The surface covered by this nanobody consisted mostly of strands, on a bacterial DUF59 domain-containing protein. A leucine and a tyrosine gave it a hydrophobic patch, accompanied by a glutamine and several acidic side chains. All structures here were computed, and each effect on binding reflects a prediction model's judgment of the interface rather than a measurement.

Target sequence: MALTQEQETQIRERLMTVYDPELGIDIINLGLVYGIDRDDEGNVLITMTLTSPGCPIGPMLEEMIRDRLSELPFVKETYVQLVWQPRWDPRVHCSEEAKLALGIWE

Starting nanobody: QVQLVESGGGLVQAEGSLRLSCLVSGDVSFDGIMGWYRQAPGKQREFVARIFHSDNPKYADSVRGRFTISKDNSKKTLYLQMGSLQPEDTAVYYCRLLSRGQYWGQGTQVTVSS

Backbone model:
């Protein structure tokens, strides 16, 4: 069963409280979250990347994501899948608000 | 295109064993959430086993201790080793991948005779 629009919105709102500690910007506005999926059992898969490969904050972000999503009643277990394609590019992936905060110029 | 193909089903006597395989092909990450589900005639599809990465597998209570889920990343293949099979295990077994989308195989029939 795919996520409902409401469930996806609730997940995204919780993910907006998970900040990259180096950049001080949440993972949604940074464009680090590439996908959100839910199965029929309440398992949620967050597909995301990091600002660079081998970044040591991956396990910390995963735990923060797990904690924030556990607050949602339809979430039983949260899994985080790190991917490296497409490579994160702040000019493409960041929201306009994140670009302004990072000083990214066209 | 993403494709999941199950194999290894068949007819087996009670207390017997089978190993199911699920080959994943196409442009998809193999390291998502993978699992086996089954559907007996007239029943809803039910969870059998789930694995994320290579550890912490989860099992339905009805199969714990008898079934083992595993995978081989180099072959992009998911396995279900089924032991101590009983007639109640008779079903169509489906492979499922959750990885930027949900993908199902076509299923393989397992029939356990008494």
């Amino acid at each position: 069963m795919a996520l409902t629009q409401e469930q996806e919105t609730q997940i995204r709102e919780r993910l907006m409280t998970v900040y990259d500690p180096e950049l001080g910007i949440d993972i949604i506005n940074l464009g680090l979250v590439y996908g959100i999926d839910r199965d029929d059992e309440g398992n949620v898969l967050i597909t995301m990347t990091l600002t660079s490969p081998g970044c040591p904050i991956g396990p910390m972000l995963e735990e923060m994501i797990r904690d924030r999503l556990s607050e949602l009643p339809f979430v039983k277990e949260t899994y985080v899948q790190l991917v490296w394609q497409p490579r994160w590019d702040p000019r493409v992936h960041c929201s306009e608000e994140a670009k302004l905060a990072l000083g990214i110029w066209e | 295109q993403v494709q999941l193909v199950e194999s290894g089903g068949g007819l087996v006597q009670a207390e017997g064993s089978l190993r199911l395989s699920c080959l994943v092909s196409g442009d998809v990450s193999f390291d998502g959430i993978m699992g086996w589900y089954r559907q007996a005639p007239g029943k809803q599809r039910e969870f059998v086993a789930r694995i994320f990465h290579s550890d912490n597998p989860k099992y339905a209570d009805s199969v714990r201790g008898r079934f083992t889920i595993s995978k081989d990343n180099s072959k992009k293949t998911l396995y279900l080793q089924m032991g101590s099979l009983q007639p109640e295990d008779t079903a169509v077994y489906y492979c499922r991948l959750l990885s930027r989308g949900q993908y199902w195989g076509q299923g393989t029939q397992v029939t356990v005779s008494s």

Residues are numbered sequentially along each chain, without an antibody numbering scheme. Each design was made from, and compared with, the best one so far, called the parent. Substitutions always refer to the binder.

## Design 1: Gly101Ser

Gly101, in CDR3, made a backbone hydrogen bond to target Asp37. With serine there, predicted binding was greatly reduced, and the model could not place the nanobody with confidence. Glycine fits tight spaces and adopts backbone angles that strain other residues, and either property may have mattered.

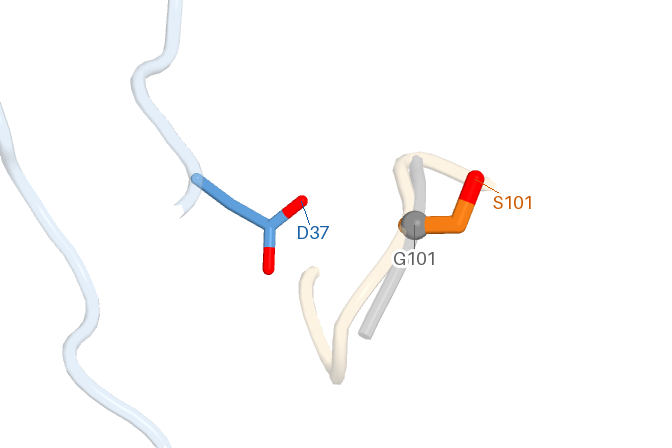
Gly101Ser overlaid on the parent's pose near Asp37, with the old side chain in gray, the new one in orange and target residues in blue. Throughout, dashed lines are the polar contacts of just the one model drawn; the description keeps to bonds found in a majority of the models.

## Design 2: Arg50Tyr

Arg50, in CDR2, formed a salt bridge with target Glu41 and a hydrogen bond to target Tyr79. The tyrosine variant was far less likely to bind, by the model. No reliable pose emerged. A rigid, neutral ring probably could not reproduce the reach and charge of arginine.

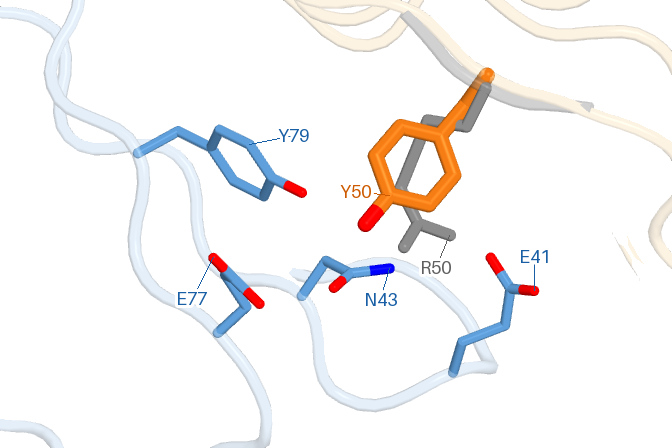
Arg50Tyr overlaid on the parent's pose, with target Glu41, Asn43, Glu77 and Tyr79.

## Design 3: Gly101Asn

Asparagine replaced the glycine whose backbone bonded to target Asp37. Computed binding went down sharply, and the docking became uncertain. Asparagine tolerates some of the unusual backbone angles open to glycine, so this result hinted at a shortage of room.

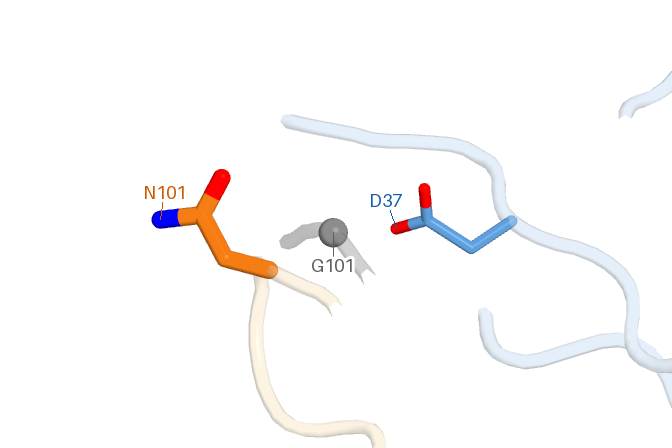
Gly101Asn beside target Asp37.

## Design 4: Gly101His

The same glycine at target Asp37 became histidine. This design was predicted to bind much more weakly and had no dependable pose. Histidine can hydrogen bond to a carboxylate, but its ring may have been too bulky for the backbone to stay close.

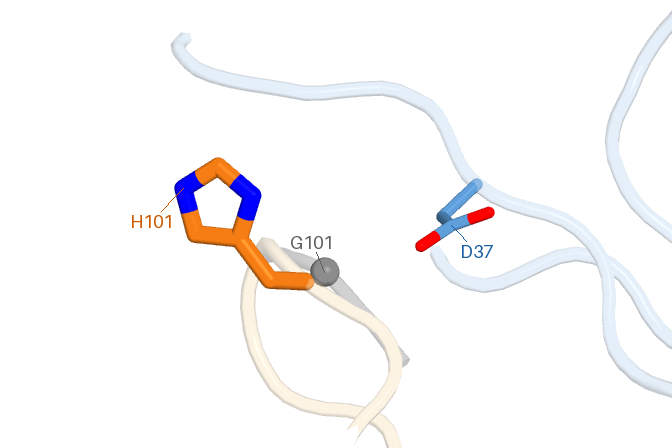
Gly101His with target Asp37.

## Design 5: Ile33Val

Ile33, in CDR1, rested against target Leu45 and Tyr79. Shortening it to valine left predicted binding essentially unchanged, and the parent was kept. Valine still touched Tyr79 but no longer packed against Leu45, suggesting that this contact contributed little.

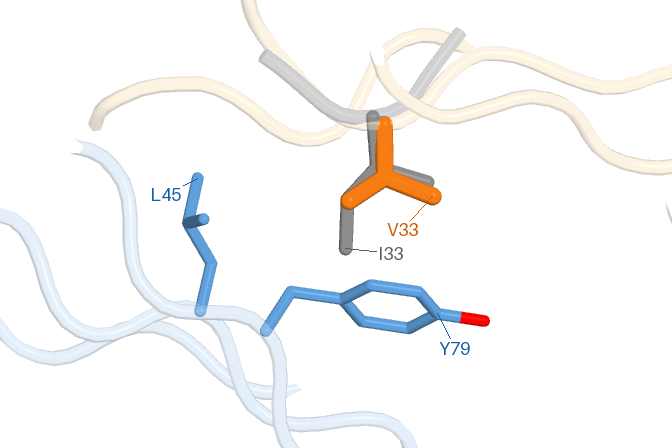
Ile33Val next to target Leu45 and Tyr79.

## Design 6: Gly101Glu

Glutamate took the place of Gly101, the backbone partner of target Asp37. Predicted binding fell steeply, with no convincing placement of the nanobody. Repulsion between the acids may have contributed, but uncharged replacements had also fared badly, which pointed to the loss of glycine itself.

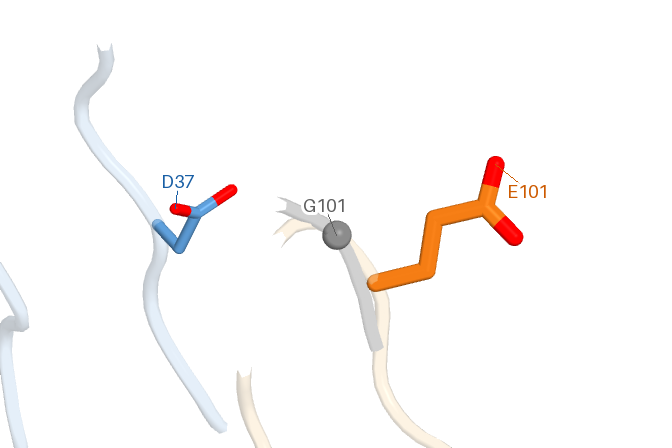
Gly101Glu near target Asp37.

## Design 7: Ser99Arg

Ser99, in CDR3, only grazed target Leu45 and Gln81. With arginine, predicted binding was improved, and this design became the parent.

Arg99 itself merely brushed target Asp37. Elsewhere, binder Asp31 gained packing against target Gln81, as did binder Leu98 against target Arg38. Binder Ser29 lost its hydrogen bond to Gln81, and binder Phe47 its contact with target Glu41. A positive charge may have suited the acidic surroundings, but the contacts offered no clear explanation.

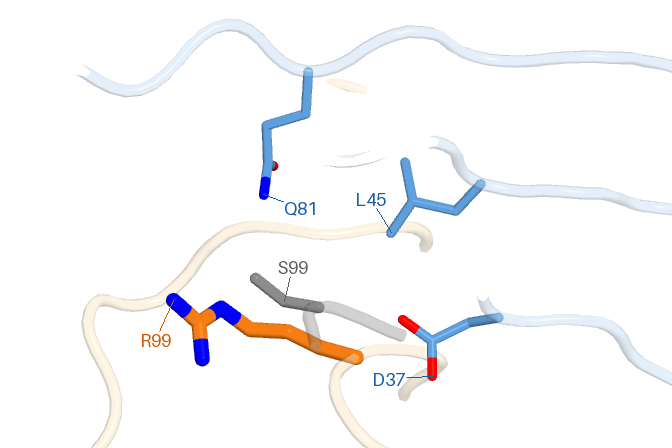
Ser99Arg among target Asp37, Leu45 and Gln81.

## Design 8: Gly32Leu

Gly32, in CDR1, made only faint contact with target Leu45 and Gln81. Leucine made the nanobody much less likely to bind, by the model, which found no trustworthy pose. A hydrophobic neighbor does not guarantee free space, and the added bulk may have crowded the interface or distorted the loop.

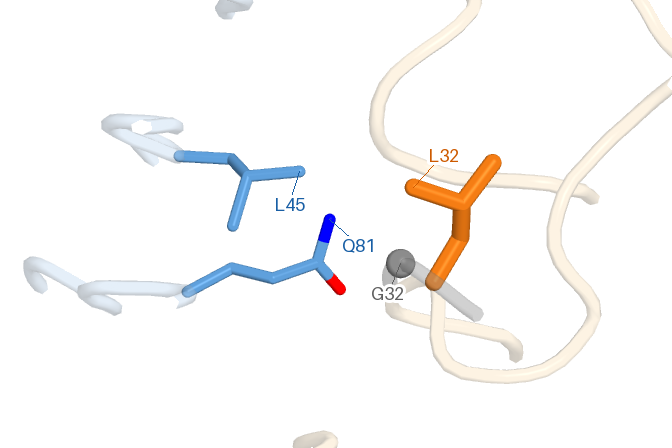
Gly32Leu overlaid on the parent's pose, with target Leu45 and Gln81.

## Design 9: Arg99Tyr

Arg99, in slight contact with target Asp37, was exchanged for tyrosine. Computed binding went up by a large margin, and the substitution was carried forward. Tyr99 packed against target Leu45. Its broad ring probably covered hydrophobic surface that serine and arginine had left largely unused.

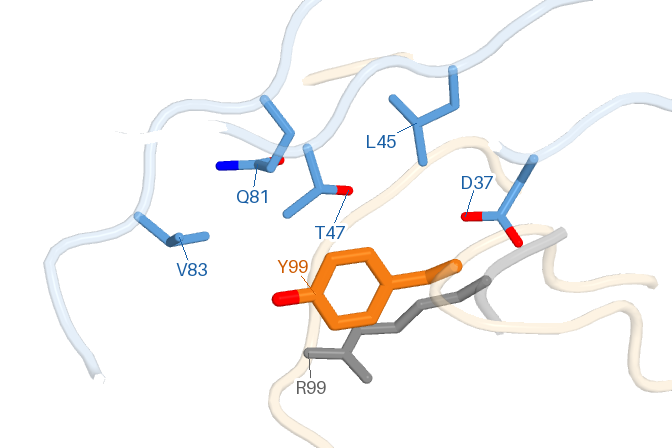
Arg99Tyr with target Asp37, Leu45, Thr47, Gln81 and Val83.

## Design 10: His53Asn + Asn56Arg

In CDR2, His53 hydrogen bonded to target Gln81, while Asn56 had no consistent partner on the target. The double variant was predicted to bind more tightly and became the parent.

Asn53 only skimmed target Val80 and Gln81, and Arg56 found no lasting contact. The contacts therefore did not explain the gain, and neither substitution could be credited alone. In this parent, binder Tyr99 also reached target Thr47, and the backbone of binder Gly32 bonded to Gln81.

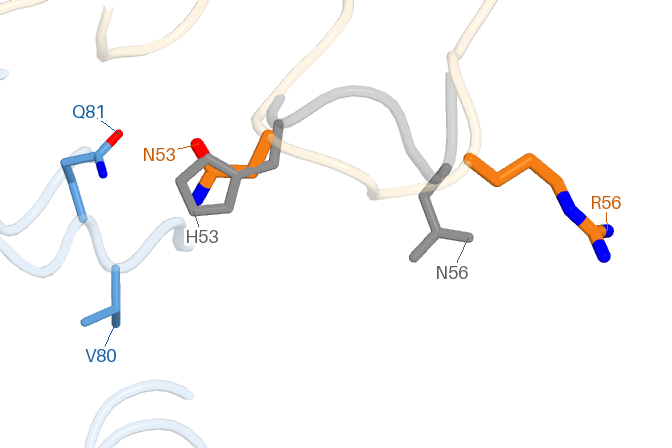
His53Asn + Asn56Arg, with target Val80 and Gln81.

## Design 11: Ile33Leu + Arg100Gly

Ile33 packed against target Leu45 and Tyr79, and Arg100, in CDR3, bonded through its backbone to target Asp37. Predicted binding was about the same after both substitutions, so the parent stayed. Leu33 kept Tyr79 and traded Leu45 for target Asn43, while Gly100 preserved the backbone bond. Both changes might have been harmless, or their effects might have canceled.

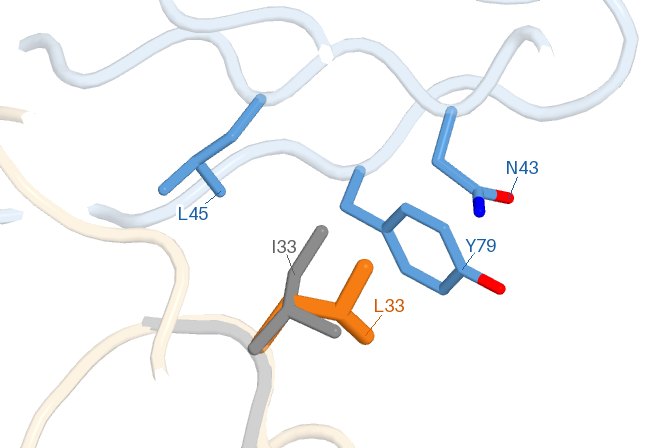
The Ile33Leu substitution of this pair, with target Asn43, Leu45 and Tyr79.

## Design 12: Tyr99Gln

Tyr99 lay against target Leu45 and Thr47. Glutamine in its place greatly reduced predicted binding. Gln99 made only glancing contact with target Asp37 and Leu45, and binder Gly32 lost its backbone bond to target Gln81. A slim, polar side chain was probably a poor cover for this patch.

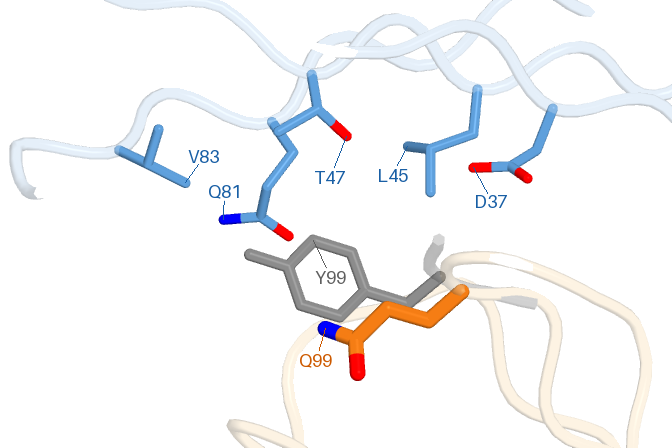
Tyr99Gln with target Asp37, Leu45, Thr47, Gln81 and Val83.

## Design 13: Arg100Gly

Arg100, whose backbone bonded to target Asp37, was now changed alone. Computed binding held roughly steady, and the parent was retained. Gly100 made the same bond, so the arginine side chain appeared dispensable despite the acid nearby.

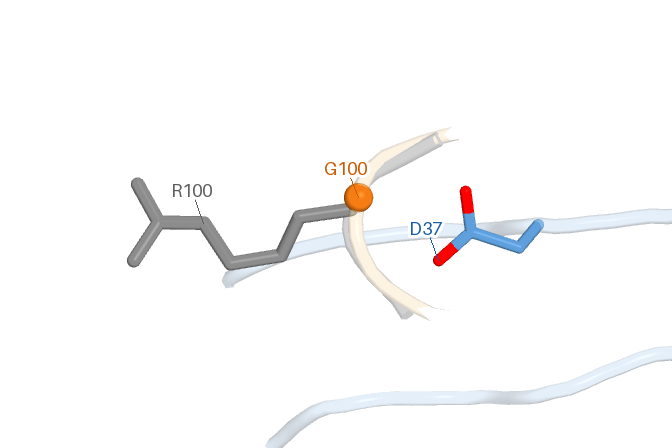
Arg100Gly beside target Asp37.

## Design 14: Leu98Arg

Leu98, in CDR3, packed against target Asp37 and Arg38. The arginine variant was predicted to bind far more weakly.

Yet Arg98 formed salt bridges with target Asp37 and Asp39 and packed against Asp39 and Leu45. Binder Phe47 and Arg50 regained contact with target Glu41, and binder Tyr99 touched target Gln81. Against this, binder Asp31 and Gly32 lost their contacts with Gln81, and binder Phe52 its packing on Leu45. The nanobody may have shifted to accommodate arginine, at a cost the new charge pairs could not repay.

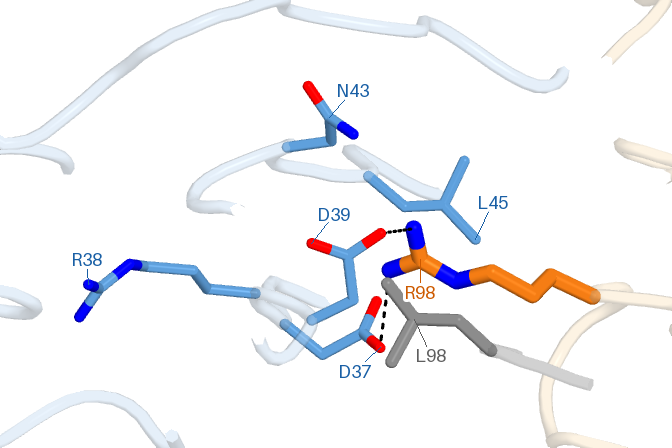
Leu98Arg among target Asp37, Arg38, Asp39, Asn43 and Leu45.

## Design 15: Arg50Gln + Phe52Ile

In this parent, Arg50 hydrogen bonded to target Tyr79, and Phe52, also in CDR2, spread across target Leu45, Tyr79, Val80 and Gln81. Computed binding dropped heavily when both were replaced.

Gln50 kept the hydrogen bond, but Ile52 reached only Tyr79. Binder Tyr99 also came away from Leu45, while binder Arg56 gained a salt bridge with target Glu62. Lost aromatic packing was a plausible cause, although the pair could not separate it from the loss of charge at position 50.

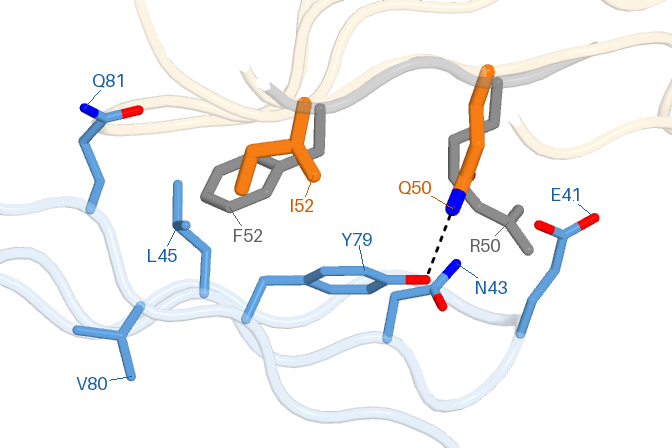
Arg50Gln + Phe52Ile with target Glu41, Asn43, Leu45, Tyr79, Val80 and Gln81.

## Design 16: Ile33Leu

Ile33, in contact with target Leu45 and Tyr79, became leucine with no accompanying change. The nanobody was about as likely to bind, by the model, and the parent remained. Leu33 again packed against target Asn43 and Tyr79. Together with the valine result, this suggested that several aliphatic shapes could serve, each touching Tyr79.

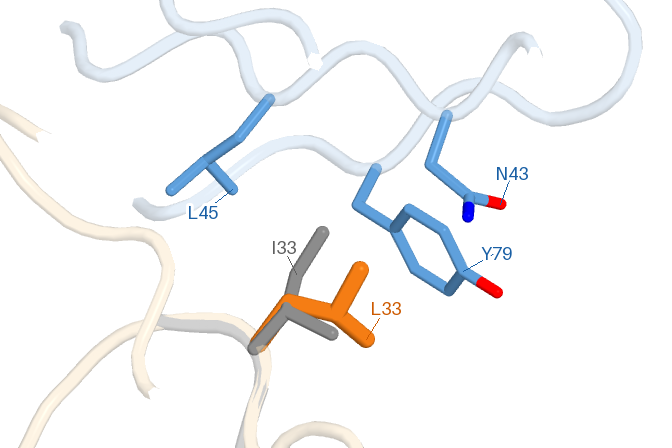
Ile33Leu with target Asn43, Leu45 and Tyr79.

## Design 17: Asp31Ala + Gly32Asn

Both CDR1 residues engaged target Gln81, Asp31 by packing and Gly32 by a backbone hydrogen bond. Predicted binding was much reduced, and the model settled on no credible pose. The earlier leucine result made the loss of Gly32 a likely cause, but Asp31Ala may also have contributed.

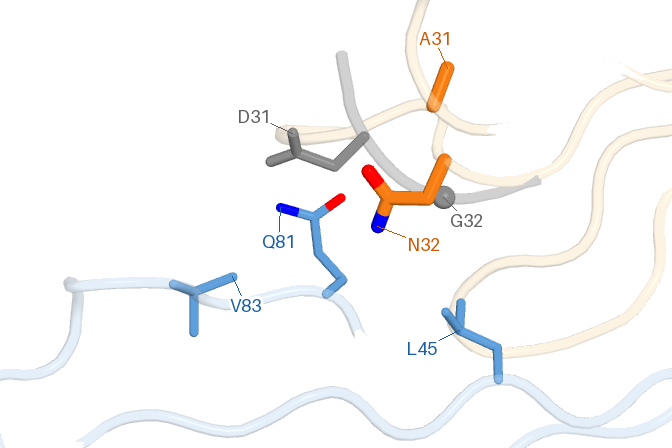
Asp31Ala + Gly32Asn near target Leu45, Gln81 and Val83.

## Design 18: Leu98Ile

Leu98, lying against target Asp37 and Arg38, was replaced by its isomer. Computed binding went down, though less than with arginine.

Ile98 packed against target Asp37 and Asp39, and binder Tyr99 lost its contact with target Leu45. Binder Arg50 regained its salt bridge with target Glu41, and binder Gln102 bonded to the backbone of target Met1 and Arg38, without making up the loss. Branching closer to the backbone may have nudged the neighboring tyrosine out of place.

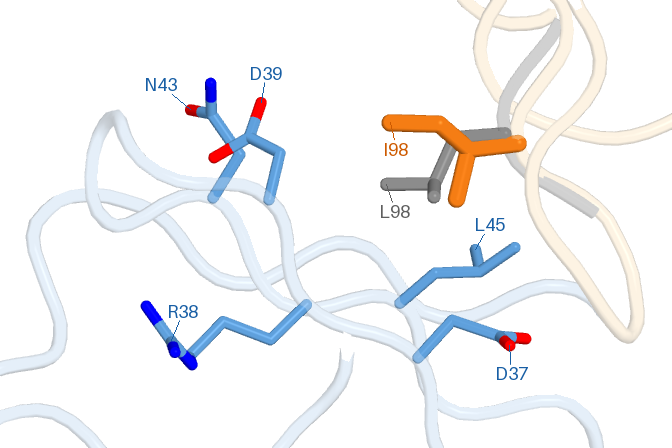
Leu98Ile among target Asp37, Arg38, Asp39, Asn43 and Leu45.

## Design 19: Tyr99Lys

Lysine replaced the tyrosine that covered target Leu45 and Thr47. The result was predicted to bind much more weakly. Lys99 scarcely reached target Asp37 and Leu45. As with arginine and glutamine, a flexible polar chain seemed unable to match the packing of the ring.

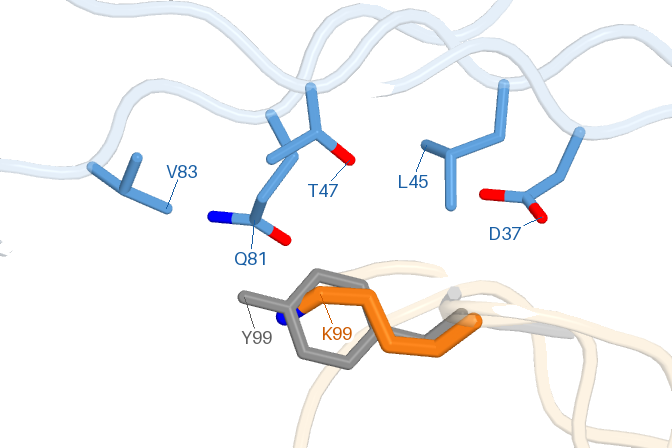
Tyr99Lys with target Asp37, Leu45, Thr47, Gln81 and Val83.

## What the target wants

The best nanobody was design 10, which differed from the start by His53Asn + Asn56Arg + Ser99Tyr. It was predicted to bind far more tightly than the starting design, with a confidently modelled interface.

Final nanobody: QVQLVESGGGLVQAEGSLRLSCLVSGDVSFDGIMGWYRQAPGKQREFVARIFNSDRPKYADSVRGRFTISKDNSKKTLYLQMGSLQPEDTAVYYCRLLYRGQYWGQGTQVTVSS

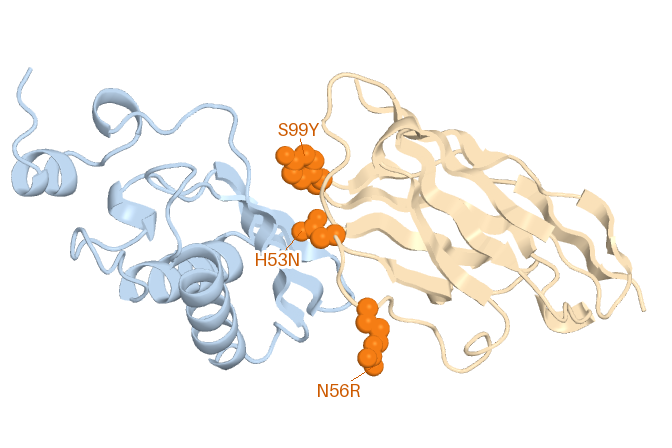
The whole final complex, with the target in pale blue, the binder in pale orange and side chains that differ from the start as orange spheres.

The predictions favored aromatic cover for the patch around target Leu45. Binder Tyr99, lying on Leu45 and Thr47, was the clearest case. Binder Phe52 spanned Leu45, Tyr79, Val80 and Gln81, although it was never changed alone. Position 98 did best with leucine, while position 33 accepted isoleucine, valine or leucine against Tyr79.

The model also favored glycine at binder positions 32 and 101, whose backbones bonded to target Gln81 and Asp37. Position 100 bonded to Asp37 equally well as arginine or glycine. Binder Arg50 was best retained for target Tyr79, and Asn53 and Arg56 were favored as a pair, for unclear reasons. Binder Tyr37 at target Glu41 and binder Arg96 at target Asp39 completed the polar contacts but were not varied.

The predictions argued against side chains at positions 32 and 101, tyrosine at 50 and flexible polar residues in place of Tyr99. They also argued against trading packing for salt bridges, because on this surface extra charge pairs did not compensate for a disturbed fit.